Interviewer: The target is a fimbrial protein from Enterobacteriaceae: MQGNLTAPQSCKINQGDVIKVNFGFINGQKFTTRNAMPDGFTPVDFDITYDCGDTSKIKNSLQMRIDGTTGVVDQYNLVARRRSSDNVPDVGIRIENLGGGVANIPFQNGILPVDPSGHGTVNMRAWPVNLVGGELETGKFQGTATITVMVR

The starting design is a 70-residue minibinder: RRRYPALAAPRVNKDGTVEYRLLLMFQGPYDDSEEERRRERAERGEDVDPSEFEVDFDDEPVEELLREAR

Structure prediction before any mutation:
Amino acid sequence: MQGNLTAPQSCKINQGDVIKVNFGFINGQKFTTRNAMPDGFTPVDFDITYDCGDTSKIKNSLQMRIDGTTGVVDQYNLVARRRSSDNVPDVGIRIENLGGGVANIPFQNGILPVDPSGHGTVNMRAWPVNLVGGELETGKFQGTATITVMVR
Amino acid sequence: RRRYPALAAPRVNKDGTVEYRLLLMFQGPYDDSEEERRRERAERGEDVDPSEFEVDFDDEPVEELLREAR
């Protein structure tokens, strides 16, 4: 383990800007199939850019992962809403890596590809999921995950 | 002033790993009651401005992260 690399190396994800993915209007009559996106929904592409500056002095590792709150069923559905009647997760979000490597990314220590150069872009795709089946409560949903770049 | 910084302060772990964090937020739809009313108007043949279906993100998670300073 190398000590004291904390000061010389700095990474920015998406140039320091929160990544926001807007699914737009979802027709509730098309969003009733359990464990599925809305019928006819087009998944939304987004990018995760990263830039760690001059990485020639990183001697141990550079890794990137994603984490968020998942439901009881599996680690691949980020919880985006709990229904008001019983607090059960009813809307989830899934993501997929569009580049090479593992496509299906979990929200518990979900490993993302990182170019050893310390800069690049991960091309991603996202869609909402009805976790319970049937018509959902009206209203907005919002899921939040954390992207972590780890430098050692 | 400046935008909310998307990154929490770097976290230095016991093993020397430095963590840089950013929030990723997914949203839709922002105001279902307004969109439902607009959809009903559209079904009746009324003109509806498409921008009325746009959704704004709730930034409270960003503000919470900044308050935690992690």
């Amino acid at each position: 383990m190398q000590g004291n690399l904390t000061a010389p190396q700095s990474c920015k994800i998406n140039q320091g800007d929160v990544i926001k993915v807007n699914f737009g209007f979802i027709n509730g009559q098309k969003f009733t199939t359990r464990n599925a996106m809305p019928d006819g929904f087009t998944p939304v592409d987004f990018d995760i850019t990263y830039d760690c500056g001059d990485t020639s002095k990183i001697k141990n590792s550079l890794q990137m992962r994603i984490d968020g709150t998942t439901g009881v069923v599996d680690q691949y559905n980020l919880v985006a809403r709990r229904r008001s009647s019983d607090n059960v997760p009813d809307v989830g979000i899934r993501i997929e890596n569009l580049g090479g490597g593992v496509a299906n990314i979990p929200f518990q220590n979900g490993i993302l590809p990182v170019d050893p150069s310390g800069h690049g872009t991960v091309n991603m795709r996202a869609w909402p999921v009805n976790l319970v089946g049937g018509e959902l409560e009206t209203g907005k949903f919002q899921g939040t995950a954390t992207i972590t770049v780890m430098v050692r | 002033r400046r935008r909310y910084p998307a990154l929490a302060a770097p976290r230095v772990n016991k093993d020397g790993t430095v963590e840089y964090r950013l929030l990723l937020m997914f949203q839709g739809p922002y105001d279902d009651s307004e969109e439902e009313r607009r959809r009903e108007r559209a079904e009746r043949g009324e003109d509806v401005d498409p921008s009325e279906f746009e959704v704004d993100f709730d930034d409270e998670p960003v503000e919470e992260l900044l308050r935690e300073a992690r």

What is the site like?

Designer: It lies mainly along two stretches of the target, roughly G16 to G28 and G139 to V151, with hydrophobic residues such as F46, I66 and I93 nearby. Every binding verdict here comes from scoring a predicted interface, so structures and outcomes alike are computed, not measured.

Interviewer: The first round is E36R, in the binder's first helix. What does the glutamate touch?

Designer: The starting design has no reliable placement on the target, so its contacts are unknown. The change is predicted to be harmless. The arginine grazes target Q29, apparently too lightly to matter, and the start remains the incumbent, the design on which changes are made.

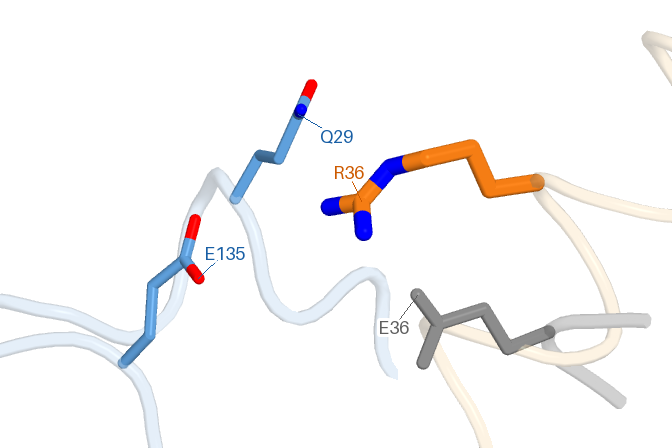
E36R near target Q29 and E135, with the old binder laid onto the new pose, the old side chain gray, the new one orange and target residues blue. Only one of the repeated predictions is pictured each time, with dashes for its possible hydrogen bonds; the description keeps to bonds found in a majority of the models.

Interviewer: What about Y20L, in the binder's second strand?

Designer: The tyrosine's partners are likewise unknown. Computed binding goes down, and the pose stays uncertain. The aromatic ring may supply surface that leucine cannot, but no contacts confirm that.

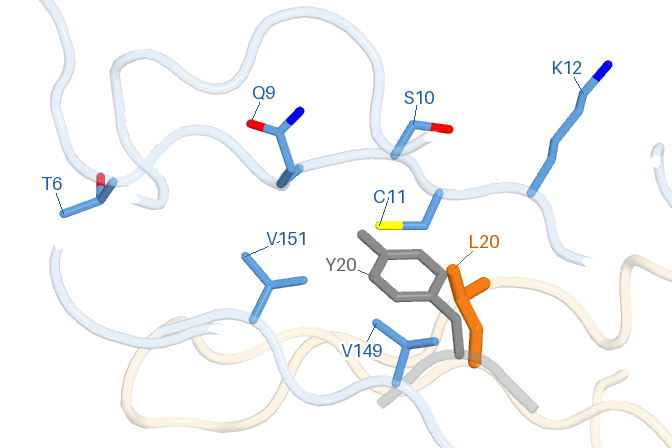
Y20L with target S10, C11, V149 and V151.

Interviewer: And L24F, further along that strand?

Designer: It scores below the incumbent. Neither residue can be placed with confidence, so it is only a guess that the larger, rigid ring fits less easily.

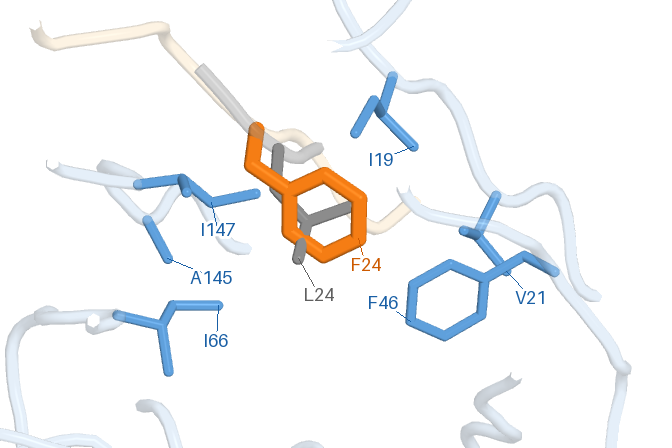
L24F among target I19, F46, I66 and I147.

Interviewer: How does T17I+Q27G fare, replacing two polar side chains on that strand?

Designer: The pair scores about level and is not kept. With no dependable pose before or after, I cannot tell whether both changes are neutral or they offset each other.

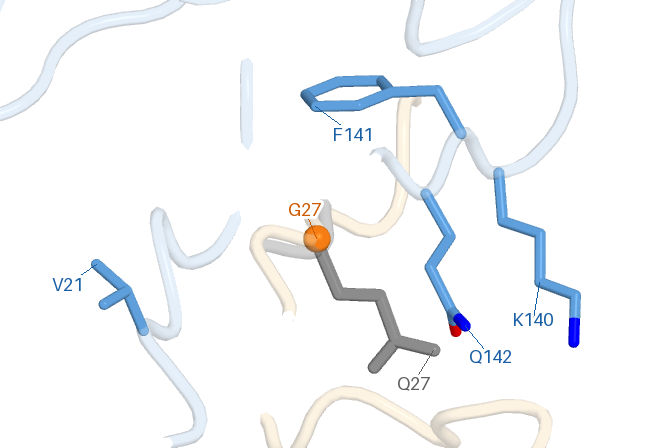
Q27G beside target V21, K140, F141 and Q142.

Interviewer: E19W trades a charge on the same strand for a large ring. What happens?

Designer: Computed binding hardly moves, and the placement remains unresolved. Extra hydrophobic surface presumably counts only if it has something to settle against.

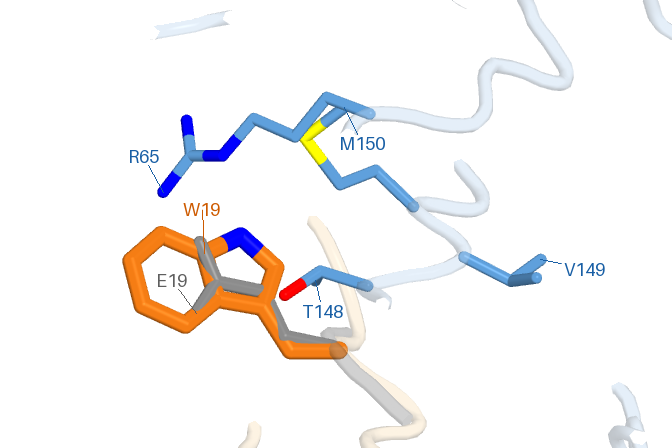
E19W near target R65, T148 and M150.

Interviewer: What does L24S do?

Designer: It is predicted to be harmful, again without a trustworthy pose. Since small, polar serine and bulky phenylalanine both lose to leucine, the position may want a medium-sized hydrophobic side chain.

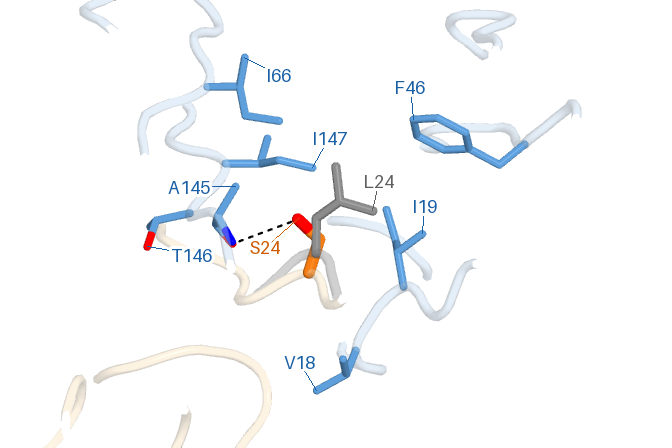
L24S with target I19, F46, I66 and I147.

Interviewer: And M25E+Q27T, also in the second strand?

Designer: Together they are predicted to be harmless. Threonine generally suits strands and glutamate adds a charge, but neither version of the binder is placed well enough to show what these residues meet.

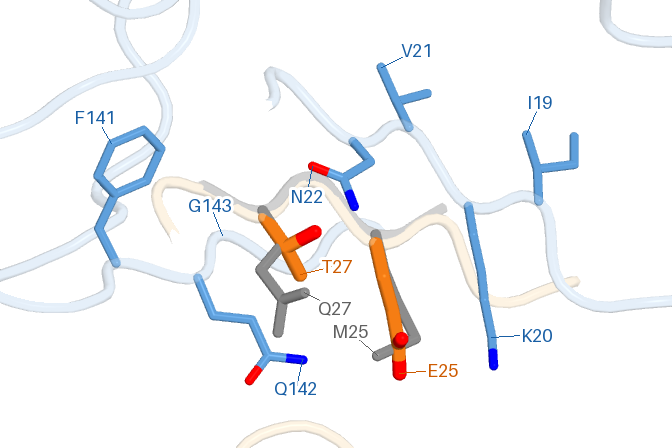
M25E+Q27T alongside target K20, V21, N22 and Q142.

Interviewer: R21L removes a positive charge from that strand. How does it compare?

Designer: It scores below the incumbent. Arginine's reach or polarity may be useful here, though both poses are too uncertain to explain the loss.

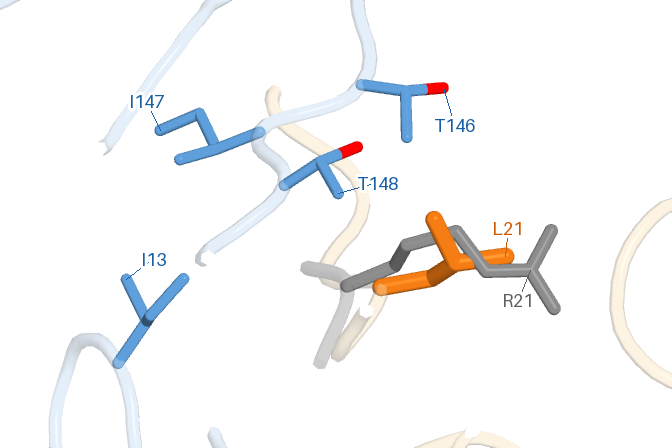
R21L near target I13, T146, I147 and T148.

Interviewer: What about K14N, in a binder loop?

Designer: Computed binding stays about the same. No contacts can be assigned to either residue, and the start is still the incumbent.

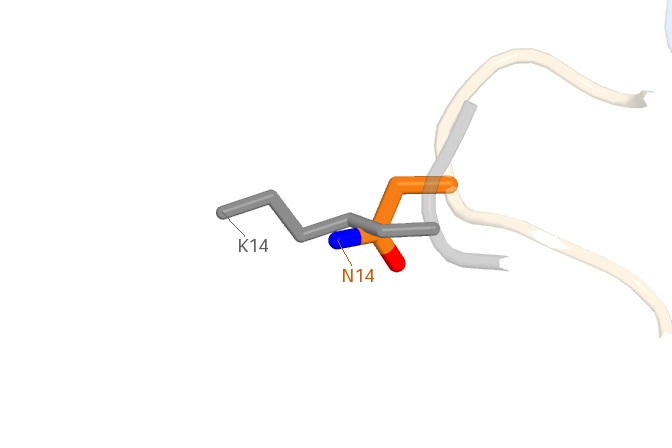
K14N, with no target residue close enough to be drawn.

Interviewer: L24M+D32T pairs a strand change with a loop change. What comes of it?

Designer: The old residues have no established contacts. The variant scores about level and is set aside. In its model, binder M24 rests against target I19, F46, I66 and I147 and makes a backbone hydrogen bond to A145, while binder T32 meets target N27. Flexible methionine is close to leucine in size, which fits the idea of a hydrophobic pocket with limited room.

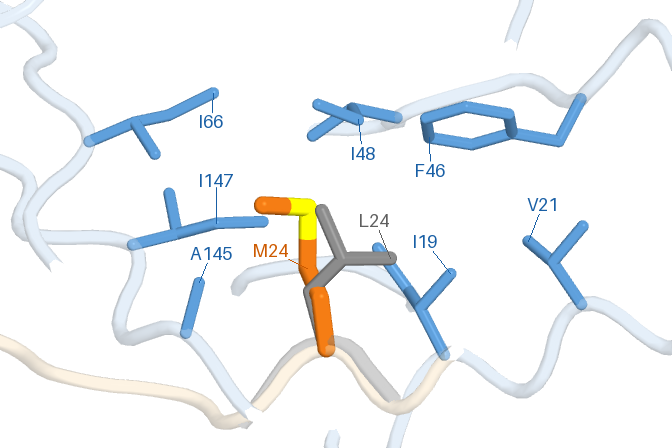
L24M among target I19, F46, I66, A145 and I147.

Interviewer: D31E lengthens an acidic loop residue by one carbon. What is the result?

Designer: The aspartate's contacts are unknown. Computed binding goes up, and this variant becomes the incumbent. Binder E31 lies against target F25, and its backbone hydrogen-bonds to the backbones of target I26 and G28. The charge is unchanged, so the extra methylene may help cover the ring, or glutamate may more readily adopt the backbone shape needed for pairing.

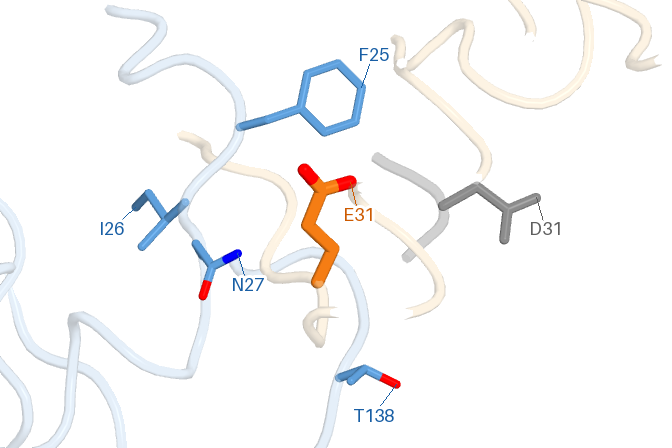
D31E beside target F25, I26, N27 and T138, with the old binder laid onto the new pose.

Interviewer: Next door is Y30I. What is the tyrosine doing?

Designer: It contacts target G28, F31, L136, E137 and T138, hydrogen-bonds to the backbone of L136 and pairs backbones with G139. The isoleucine variant scores far above the incumbent and replaces it.

Binder I30 keeps the G139 pairing and nestles against target F31, L136, T138 and now F141. A compact, branched side chain probably suits this hydrophobic patch and lets the adjoining strand seat better. Elsewhere, binder F26 reaches target F107 and binder Q27 gains hydrogen bonds to target N22 and Q142, while binder F57 leaves target K20, V21 and N22.

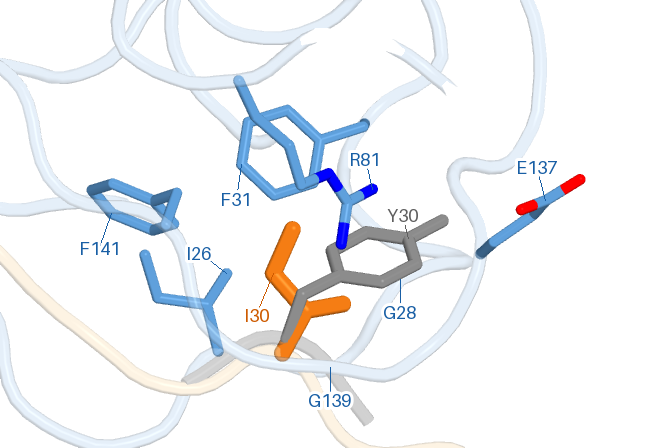
Y30I with target I26, F31, G139 and F141.

Interviewer: How about L22Q, back in the second strand?

Designer: The leucine touches target I13 and G16 through I19, and pairs backbones with I147. The change is predicted to be harmless, and the incumbent stands. Glutamine keeps that pairing and some of the packing, and hydrogen-bonds to the backbone of target I13, G16 and D17. Those bonds may roughly repay the lost hydrophobic contact.

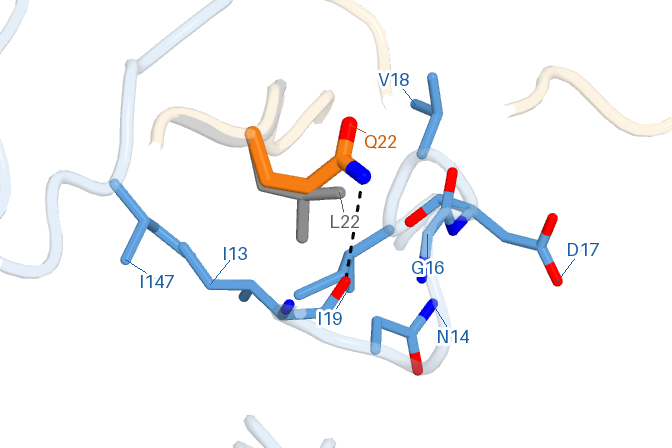
L22Q among target I13, G16, D17, V18 and I147.

Interviewer: And L65Q, in the binder's second helix?

Designer: The leucine only brushes target T146. Computed binding is essentially unchanged, so the variant is not kept. Glutamine hydrogen-bonds to T146, but such a bond may be worth little more than the bonds to water it replaces.

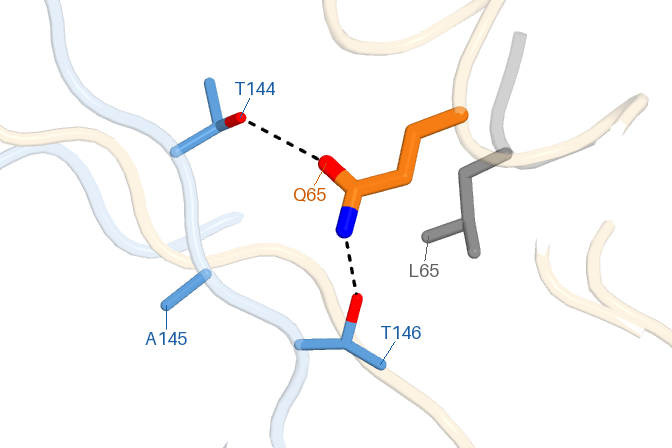
L65Q near target T144, A145 and T146.

Interviewer: What happens with L22Q+L65F?

Designer: As before, binder L22 sits against target I13 and G16 through I19, and binder L65 skims target T146. The pair is predicted to be helpful, and both changes are carried forward.

Binder Q22 contacts target I13, D17 and V18 and hydrogen-bonds to the backbone of G16 and D17, while binder F65 still only grazes T146. Binder R3 now meets target D17, and binder Y4 pairs backbones with target V18 and touches K20. L22Q alone scores level, so the gain seems to need F65, by itself or in combination, but the ring's slight contact does not explain it.

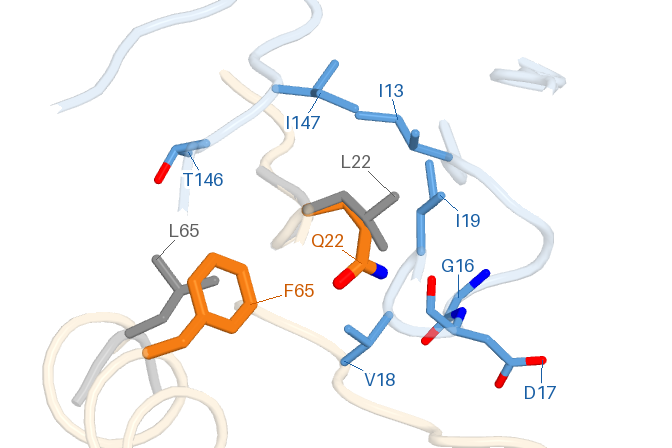
L22Q+L65F with target I13, G16, D17, V18 and T146.

Interviewer: G28N adds a side chain late in the second strand. What does the glycine contribute?

Designer: It pairs backbones with target F141. With asparagine, computed binding goes down. The pairing survives, and the new residue touches target F23, I26 and F141 and hydrogen-bonds to the backbone of G24. Among other shifts, however, binder Q27 loses its bond to target N22 and binder P29 loses contact with target G24. A polar group wedged among hydrophobic residues probably disturbs its neighbours.

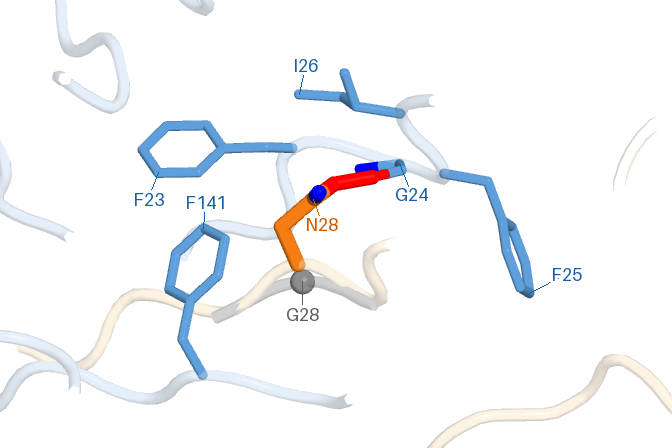
G28N beside target F23, G24, I26 and F141.

Interviewer: What about V18I, near the other end of that binder strand?

Designer: The valine makes a backbone hydrogen bond with target V151. Isoleucine scores about the same and is not adopted. It makes the same bond, and its extra carbon appears to find nothing to touch.

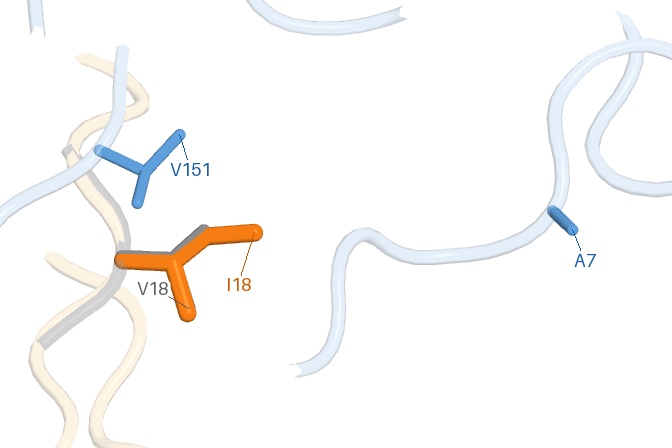
V18I near target A7 and V151.

Interviewer: How does Q27H+P61T do?

Designer: Binder Q27 pairs backbones with target V21 and F23 and hydrogen-bonds to N22 and Q142. Binder P61, in the second helix, rests on target T144. The variant scores below the incumbent.

Histidine keeps the backbone pairing and touches target K140 but lacks the other two bonds, while threonine bonds to target Q142. Binder R3 and Y4 also let go of target D17 and V18. These losses plausibly outweigh the new contacts, though neither change can be blamed alone.

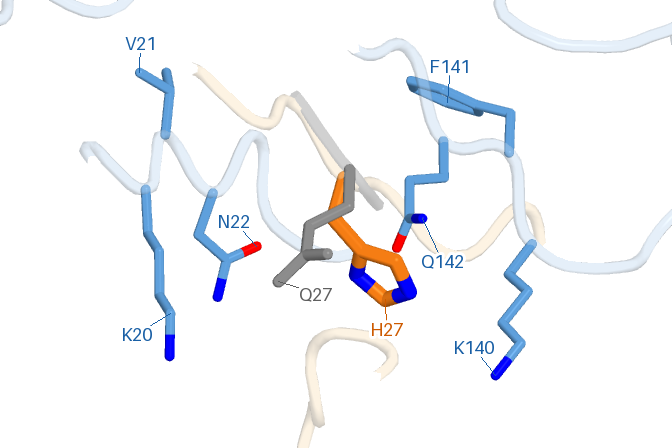
Q27H with target V21, N22, K140 and Q142.

Interviewer: And E31I+F65N?

Designer: Binder E31 lies on target F25 and pairs backbones with I26 and G28, while binder F65 is just within reach of target T146. The combination is predicted to be harmful. Isoleucine preserves the glutamate's contacts, and asparagine finds no lasting partner. Binder F57 gains target K20, but binder R3 and Y4 lose contacts with target D17, V18 and K20. That loosening may matter, but the local contacts do not reveal which change is responsible.

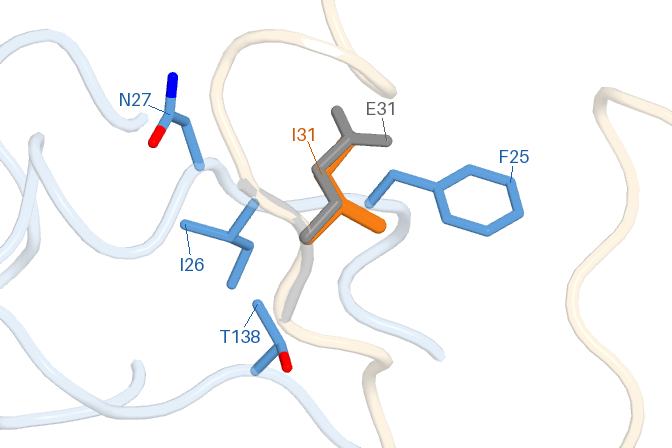
E31I beside target F25, I26, N27 and T138.

Interviewer: Which design comes out best overall?

Designer: The one carrying L22Q+Y30I+D31E+L65F, which scores far above the start and has a confidently predicted interface. Its sequence is: RRRYPALAAPRVNKDGTVEYRQLLMFQGPIEDSEEERRRERAERGEDVDPSEFEVDFDDEPVEEFLREAR

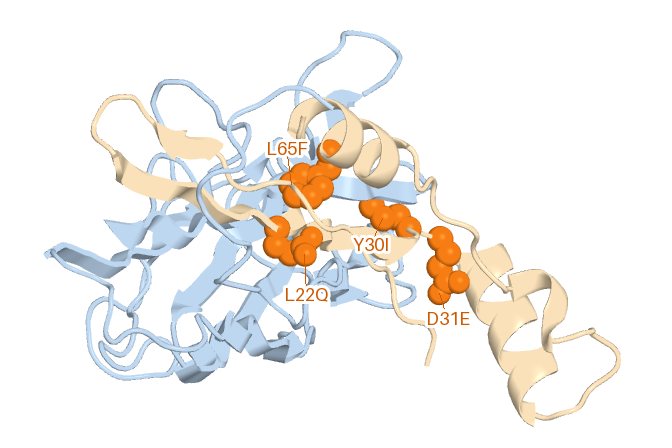
The whole final complex, with the target pale blue, the binder pale orange and the side chains that differ from the start as orange spheres.

Interviewer: So what does this target want from a binder?

Designer: The predictions favor a long strand and its adjoining loop, binder positions 18 to 31, making backbone hydrogen bonds to both target stretches. Hydrophobic side chains appear to anchor it: binder Y20 against target S10, C11 and V151, binder L24 against target I19, F46 and I147, and binder F26, which no round varies, in a cluster including target F23, F46, I93 and F107. Binder R21 lies across target T146 and T148.

In the loop, they favor isoleucine over tyrosine at 30, the largest single gain, and glutamate over aspartate at 31, against target F25. Glutamine at 22 can bond to the target's backbone and is favored together with phenylalanine at 65. Glutamine at 27 bridges target N22 and Q142, though its own worth is never isolated.

They disfavor leucine at 20 or 21, a bulky ring or small polar residue at 24, and asparagine in place of glycine at 28, where leaving room seems to serve predicted binding better than adding contacts.